Interviewer: This site on a creatininase family protein from bacteria mixes nonpolar side chains with many arginines. How does a 66-residue minibinder cover the greasy surface while accommodating all that positive charge?

Target: MLKLAERTFREAARLARDRRSVVLLPLGAIEQHGPHLPLLVDWRGAEELARRIAPHLSRAGYRPILAPAVPYGVSTLAVNWGGTVSLSAPTLTRVIVEIVEALAHHGFRNFVFVNYQADPDHLKAMAAARRALRRRRGLGLAFAGFAPGVKTPSAMLNDRVLGLMRSRRPEREWHSGELETSLMLARQPGLVRRAVARRLRPVWVDVREGLRRGARRFEQLDRGRRGYFGSPAVARAATGNKVMALRGRLIAHEVLETLSAGRPRGRSGRSAR

Starting binder: MSDKTFEEQYQEALDEIVKLMREDGSDDDDENNQLIELLILALMGWALDYEEKKEFFKKVKERLKE

Backbone model:
């Protein structure tokens, strides 16, 4: 997969003129992920999801280009937890807009925001960036990762993903449980505190109900302040690989629908003159 | 914790999304639908399940036709 930051300026200019080029911009966070996982999970998750999406875009005739990730996000739910770095939503919006505008200045037209942070204030920042970028004519903008589909359940957490889990209560896996622990065992096993993870008892808090009742911080959902919701102890690297492969296939399909809906007819590789 | 009931939050989010779409909407239905989906998630967070999100989306579309 092409990485933007590893290209020379002349190579990048040629990529910008290629109408097949699609920039994948990973959006992560630096955020507490329980006592067993490092702070970088959302950052590495966004990069891994982009790696899983890209081959499907290539098969469909696009040229995926991985941009450097934005590793800091908005982490309001976790702001009071050690090491968490929460940008303000307006700051993240400006970062996203400025990156896209700089690349569009050179001719890049298609962007996929590959987001692994589900915090509502982070999503507000993305929405504001999307609104600001509408003023730029000719951009193809797609969302991947934590971005809901109205027509289909989210590919991050649909029934097919839940069916791959070992958890006794997949519907209660909301943060640093089986899925994120499995991702990290597959991607950076040396950063997982395995002995800690194996000793963690499940935390089966009904997070959705807590949010409905007004919770806006993780500590309002769990007086024990355990830092996770789910069952880290059942995690496996193999589960992480299977889930991310499935997510990549399903999300790429959604991205391709978005990009083709905005694509001019009759000029894309079939009838060149 | 929030002082507003869930029902108050729901109605306020609906009103806000309708307002934003009337100000910022375009002629491109697919583009508008993507923005509505992102705004629903941003304003309601994960408090809605899948069926509730579908109903919310339908209500936004109905309000935009008025």
């Amino acid at each position: 997969m092409l990485k933007l930051a590893e290209r020379t300026f002349r190579e990048a200019a040629r990529l910008a003129r290629d109408r097949r080029s699609v920039v994948l911009l990973p959006l992560g966070a630096i955020e507490q992920h329980g006592p067993h996982l490092p702070l970088l999970v959302d950052w590495r998750g966004a990069e891994e999801l982009a790696r899983r999406i890209a081959p499907h875009l290539s098969r469909a005739g696009y040229r995926p280009i991985l941009a450097p990730a934005v590793p800091y996000g908005v982490s309001t739910l976790a702001v009071n937890w050690g090491g968490t770095v929460s940008l303000s939503a307006p700051t993240l919006t400006r970062v996203i807009v400025e990156i896209v505008e700089a690349l569009a200045h050179h001719g890049f037209r298609n962007f996929v925001f590959v987001n692994y942070q589900a915090d509502p204030d982070h999503l507000k920042a993305m929405a504001a960036a999307r609104r600001a970028l509408r003023r730029r004519r000719g951009l193809g903008l797609a969302f991947a990762g934590f971005a809901p589909g109205v027509k289909t359940p989210s590919a991050m957490l649909n029934d097919r993903v839940l069916g791959l889990m070992r958890s006794r209560r997949p519907e209660r896996e909301w943060h640093s449980g089986e899925l994120e622990t499995s991702l990290m065992l597959a991607r950076q096993p040396g950063l997982v505190r395995r002995a800690v993870a194996r000793r963690l008892r499940p935390v089966w808090v009904d997070v959705r109900e807590g949010l409905r009742r007004g919770a806006r911080r993780f500590e309002q959902l769990d007086r024990g302040r355990r830092g996770y919701f789910g069952s880290p102890a059942v995690a496996r690297a193999a589960t992480g690989n299977k889930v991310m492969a499935l997510r990549g296939r399903l999300i790429a399909h959604e991205v391709l629908e978005t990009l083709s809906a905005g694509r001019p007819r009759g000029r894309s590789g079939r009838s060149a003159r | 914790m929030s002082d507003k009931t869930f029902e108050e939050q729901y109605q306020e989010a609906l009103d806000e999304i309708v307002k934003l779409m009337r100000e910022d909407g375009s002629d491109d239905d697919d583009e508008n639908n993507q923005l509505i989906e992102l705004l629903i998630l941003a304003l309601m967070g994960w408090a809605l399940d899948y069926e509730e999100k579908k109903e919310f989306f339908k209500k936004v579309k109905e309000r935009l036709k008025e």

Designer: It begins with a leucine-rich second helix against the nonpolar patch and acidic residues near the arginines. Every structure and outcome here is computed, and none is measured.

Interviewer: What happens with the binder mutations E52Q and K54W?

Designer: In the third helix, Glu52 forms a salt bridge with the target's Arg212, while Lys54 grazes its Val150. The pair ranks far lower than the start, with no reliable pose. Losing the charge pair may matter, as may the added bulk.

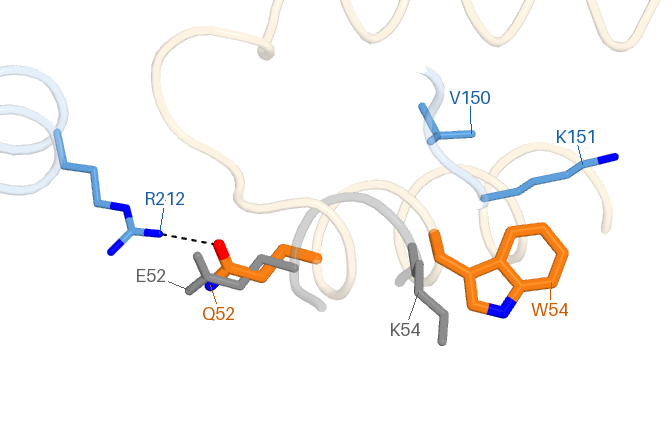
E52Q and K54W near the target's Val150, Lys151 and Arg212, with old side chains gray, new ones orange and target residues blue. Here and below, any dashes link polar atoms that lie close in one sampled model; the text goes by what most predictions agree on, which may be fewer bonds.

Interviewer: And N32Q with L43Y?

Designer: Both are in the second helix, where Asn32 hydrogen-bonds to the target's Arg134 and Leu43 brushes its Lys124. This trial is predicted to strengthen binding and becomes the running best. Gln32 has no lasting contact, but Tyr43 rests against Lys124, plausibly because a flat ring suits lysine's hydrocarbon stem. Neither mutation can take sole credit.

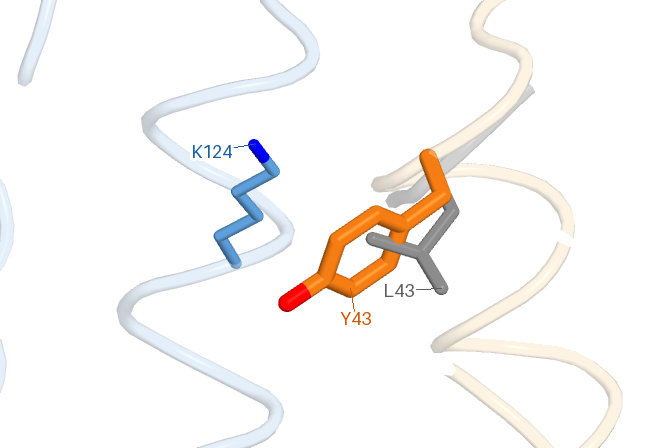
L43Y beside the target's Lys124.

Interviewer: What about A42D and K53V?

Designer: Ala42 nestles against the target's Leu123 and Lys124; Lys53 skims its Pro148 and Val150. The variant comes out far behind in the prediction, without a dependable pose. I suspect the cost of burying a carboxylate where a methyl group fitted.

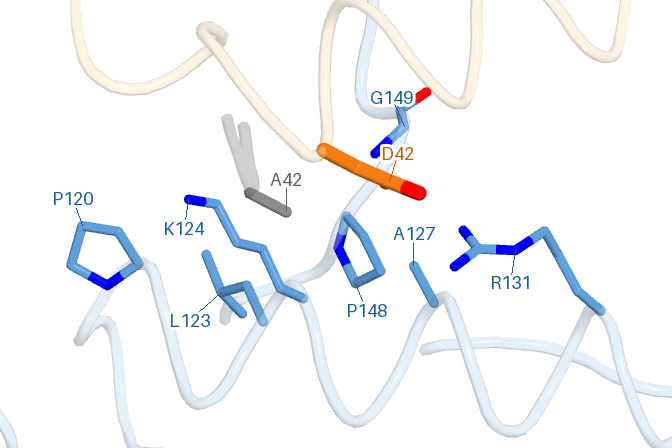
A42D among target residues including Leu123 and Lys124.

Interviewer: How do M1Q and E37P fare?

Designer: Met1 lies along the target's Arg213 to Ala215 and Gln220. Glu37 touches the target's Gly149 and Val150, hydrogen-bonding to the latter's backbone. The ranking is about level, so the running best stays. Gln1 keeps only Gly214, and Pro37 meets Pro148 and Val150, suggesting that hydrogen bond is dispensable.

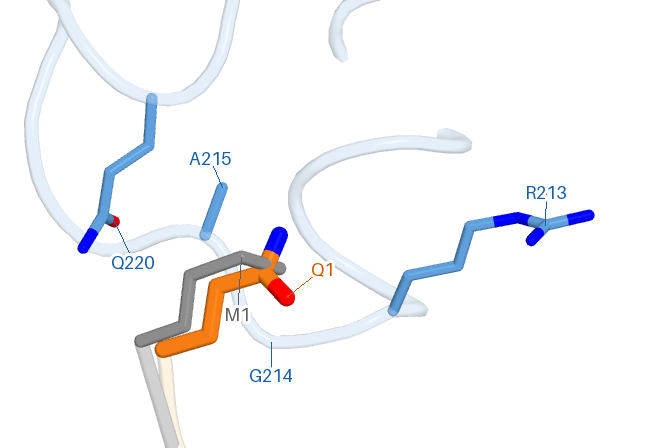
M1Q by the target's Arg213, Gly214, Ala215 and Gln220.

Interviewer: What do F6L and A47L do?

Designer: Phe6 in the first helix and Ala47 in the second both touch the target's Arg212, Ala47 also through a backbone hydrogen bond. The pair is expected to enhance affinity and is carried forward in the running best. Those contacts persist, Leu47 reaches the target's Leu211, and the binder's Trp46 gains Leu77, Pro120 and Val207 while losing Phe146. Fuller nonpolar packing is the likely reason.

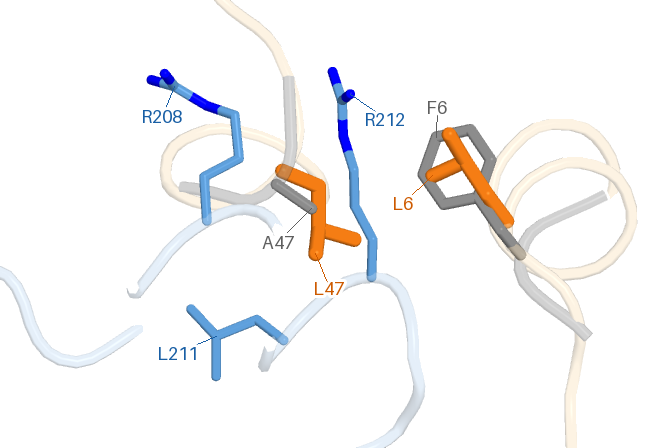
A47L and F6L with the target's Arg208, Leu211 and Arg212.

Interviewer: And D24L with D49E?

Designer: Asp24, in the first helix, now forms salt bridges with the target's Arg131 and Arg134. Asp49, in a loop, just reaches its Arg208 and Arg212. This trial ranks much worse. Glu49 remains peripheral and Leu24 only grazes Arg131, so the lost charge pairs seem the likelier cause.

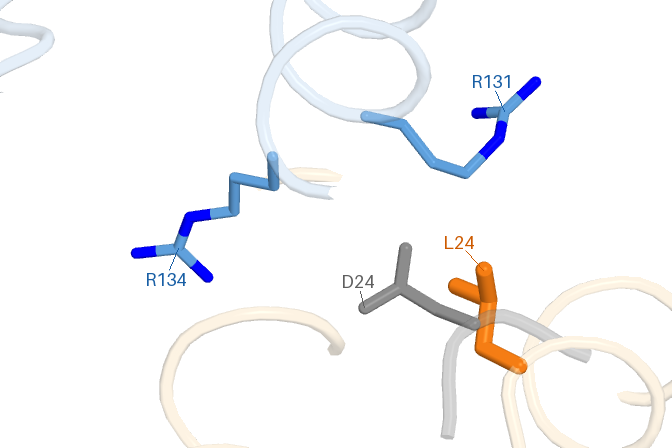
D24L facing the target's Arg131 and Arg134.

Interviewer: What follows from Q34M and F57V?

Designer: Gln34 lightly touches the target's Leu141 and Thr258, and Phe57 leans on its Val150. Together the mutations are predicted to weaken binding greatly. Met34 settles against Phe143 and Thr258 and Val57 keeps Val150, so the contacts hardly explain it.

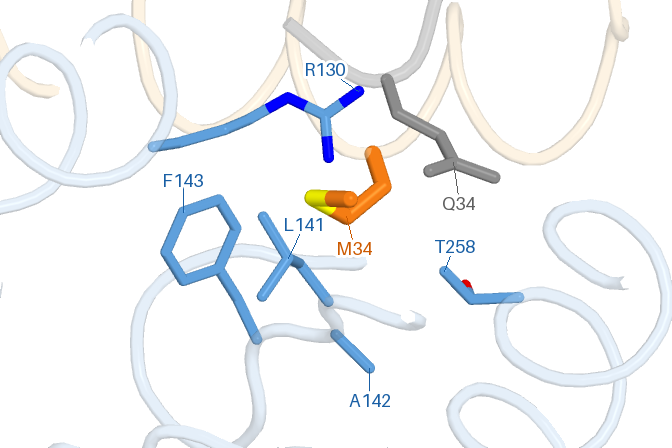
Q34M near the target's Leu141, Phe143 and Thr258.

Interviewer: What about L6S and Y43G?

Designer: Leu6 rests on the target's Arg212, and Tyr43 on its Lys124. The result falls far behind in the prediction, and no trustworthy pose emerges. Both mutations remove packing surface, and glycine may also loosen the helix.

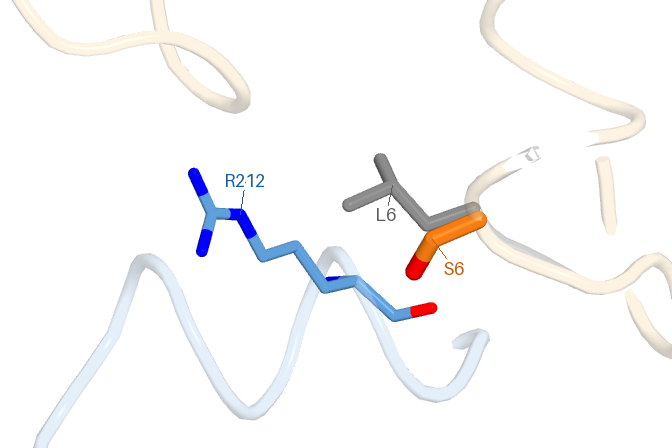
L6S near the target's Arg212, with the variant overlaid on the earlier pose.

Interviewer: And E37W with L41N?

Designer: Glu37 now sits against the target's Pro148 and Val150, and Leu41 against its Leu123 and Ala147. These mutations are expected to reduce affinity. Both new side chains make only glancing contact. Asparagine is probably too polar for this patch, and tryptophan's bulk adds no packing.

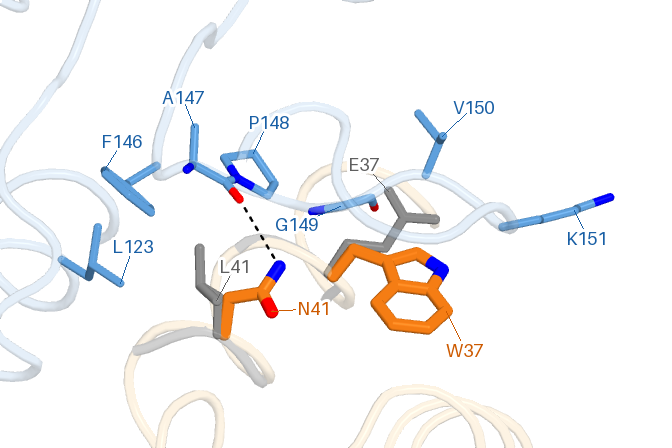
L41N and E37W by the target's Leu123 and its loop from Phe146 to Lys151.

Interviewer: How about M1K and D49I?

Designer: Met1 covers the target's Gly214, Ala215 and Gln220, while Asp49 remains at the fringe of its Arg208 and Arg212. The pair ranks far lower, with an uncertain pose. Adding a positive charge and removing a negative one probably both sit badly near arginines.

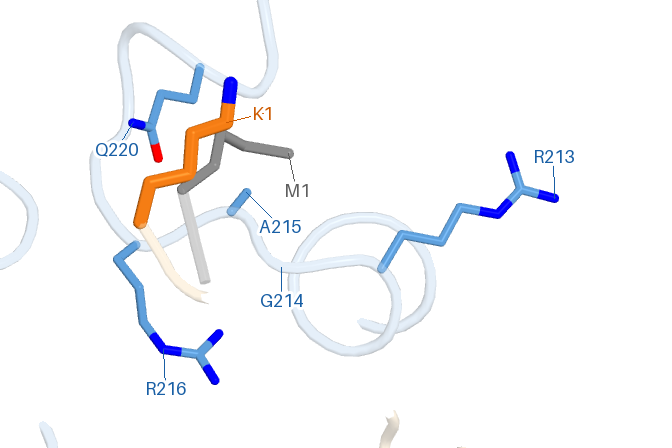
M1K near the target's Arg213, Arg216 and Gln220, with the variant overlaid on the earlier pose.

Interviewer: What happens when D49E comes with L48F?

Designer: Asp49 has those same faint contacts, and its loop neighbor Leu48 makes a backbone hydrogen bond to the target's Arg208. This trial ranks worse. Glu49 gains a salt bridge with Arg208, but Phe48 loses the hydrogen bond, which may outweigh it.

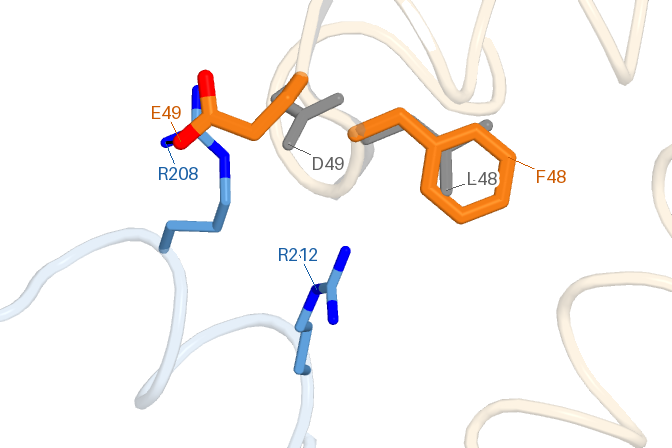
L48F and D49E beside the target's Arg208 and Arg212.

Interviewer: And L35K with K53M?

Designer: Leu35 lies against the target's Arg130 and Arg131; Lys53 just brushes its Val150. Binding is predicted to weaken sharply. Met53 stays marginal, whereas Lys35 keeps Arg130 but brings its charge close to Arg134, making repulsion a reasonable explanation.

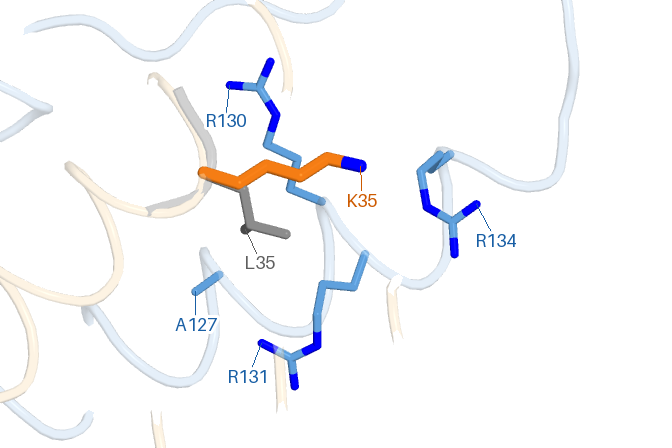
L35K among the target's Ala127, Arg130, Arg131 and Arg134.

Interviewer: What do L38M and L41V change?

Designer: Leu38 sits among the target's Met126, Ala127, Phe143 and Pro148, and Leu41 touches its Leu123 and Ala147. The prediction is essentially unchanged, and neither mutation is kept. Met38 retains its partners and adds Arg130, while Val41 shifts to Pro148. Flexible methionine apparently adapts to the pocket.

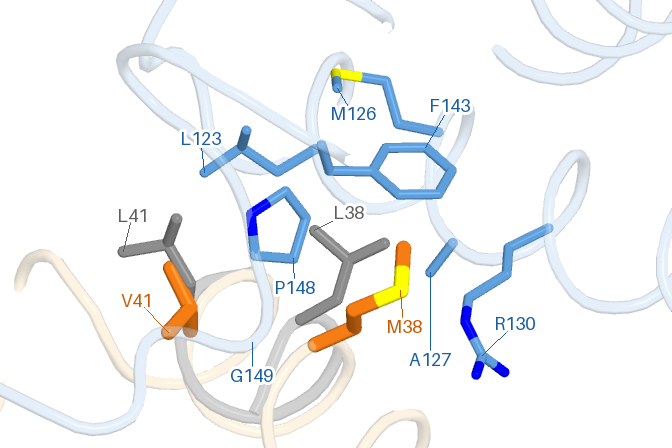
L38M and L41V with target residues including Leu123, Met126, Phe143 and Pro148.

Interviewer: And S26D with L38V?

Designer: Ser26, in a loop, skims the target's Arg134, and Leu38 fills the pocket just described. The variant comes out behind in the prediction. Asp26 finds no steady partner, and Val38 loses the target's Met126 and Pro148, perhaps because it is too short.

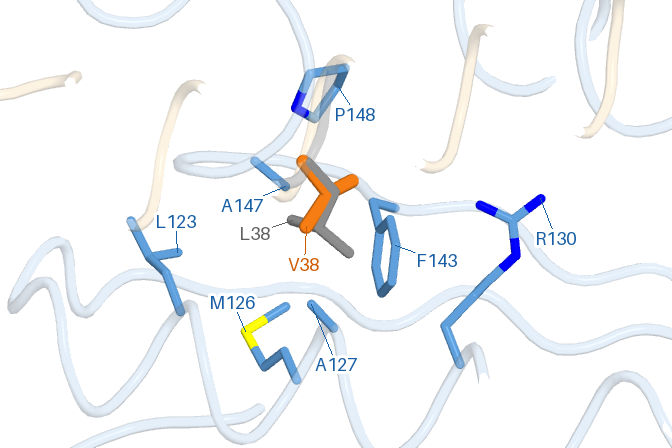
L38V near the target's Met126, Ala127, Phe143 and Pro148.

Interviewer: What about E23L and E37K?

Designer: Glu23 forms a salt bridge with the target's Arg131, and Glu37 contacts its Pro148 and Val150. Affinity is expected to drop steeply, and the pose is unresolved. Since proline was tolerated at binder position 37, I suspect the lost bridge or the added positive charge.

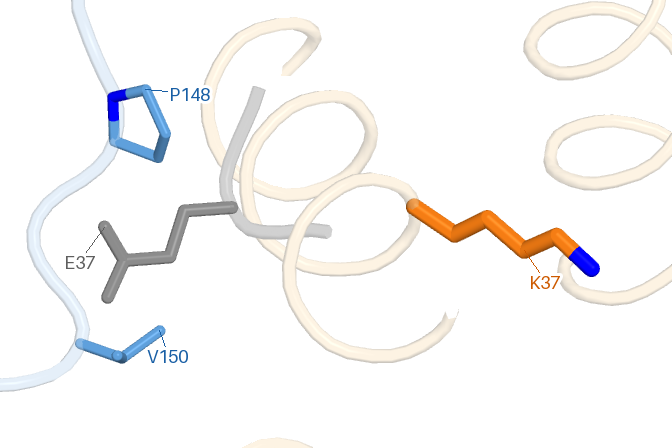
E37K by the target's Pro148 and Val150, with the variant overlaid on the earlier pose.

Interviewer: How do E31V and L38F fare?

Designer: Glu31 now only grazes the target's Arg130 and Arg134, while Leu38 occupies its usual pocket. They rank far worse, leaving no convincing pose. A rigid ring may crowd the pocket, though losing another acid could contribute.

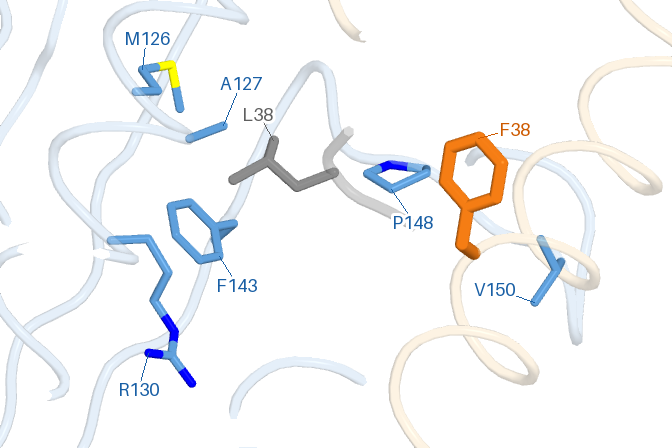
L38F among the target's Met126, Ala127 and Phe143, with the variant overlaid on the earlier pose.

Interviewer: And S26I with L38I?

Designer: Again Ser26 borders the target's Arg134, and Leu38 lies by its Met126 and Phe143. This trial comes out far behind in the prediction. Neither isoleucine holds steady contact with the target. Branching next to the backbone, shared with valine, may fit poorly at position 38, but the mutation is never tested alone.

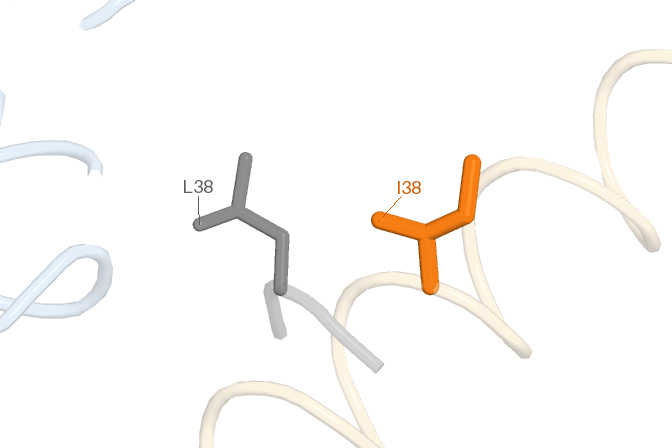
L38I, with the old binder overlaid on the new pose and no target residue near enough to draw.

Interviewer: Which design is best overall?

Designer: The one carrying F6L, N32Q, L43Y and A47L. It ranks far higher than the start, with a confidently predicted interface.

Its sequence: MSDKTLEEQYQEALDEIVKLMREDGSDDDDEQNQLIELLILAYMGWLLDYEEKKEFFKKVKERLKE

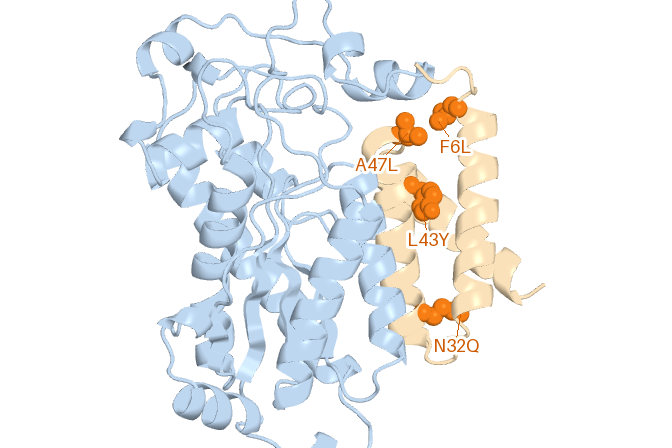
The whole final complex, with the target pale blue, the binder pale orange and side chains differing from the start as orange spheres.

Interviewer: So what does this target want from a binder?

Designer: The predictions favor a nonpolar second helix: leucine at 35, leucine or methionine at 38, a hydrophobic residue at 41, small Ala42, Tyr43, and Leu47 beside a well-enclosed Trp46. Leu6 adds packing, and Tyr50 hydrogen-bonds to the target's backbone at Val150 and Lys151, although Trp46 and Tyr50 are never varied. Around that core, they favor acids at binder positions 23, 24 and 52, facing the target's Arg131, Arg134 and Arg212.

With mutations always paired, individual effects remain inferences. Still, the predictions argue against new lysines near the arginines, charged or polar groups at 41 and 42, stripping the side chains at 6 and 43, and aromatic or beta-branched residues at 38.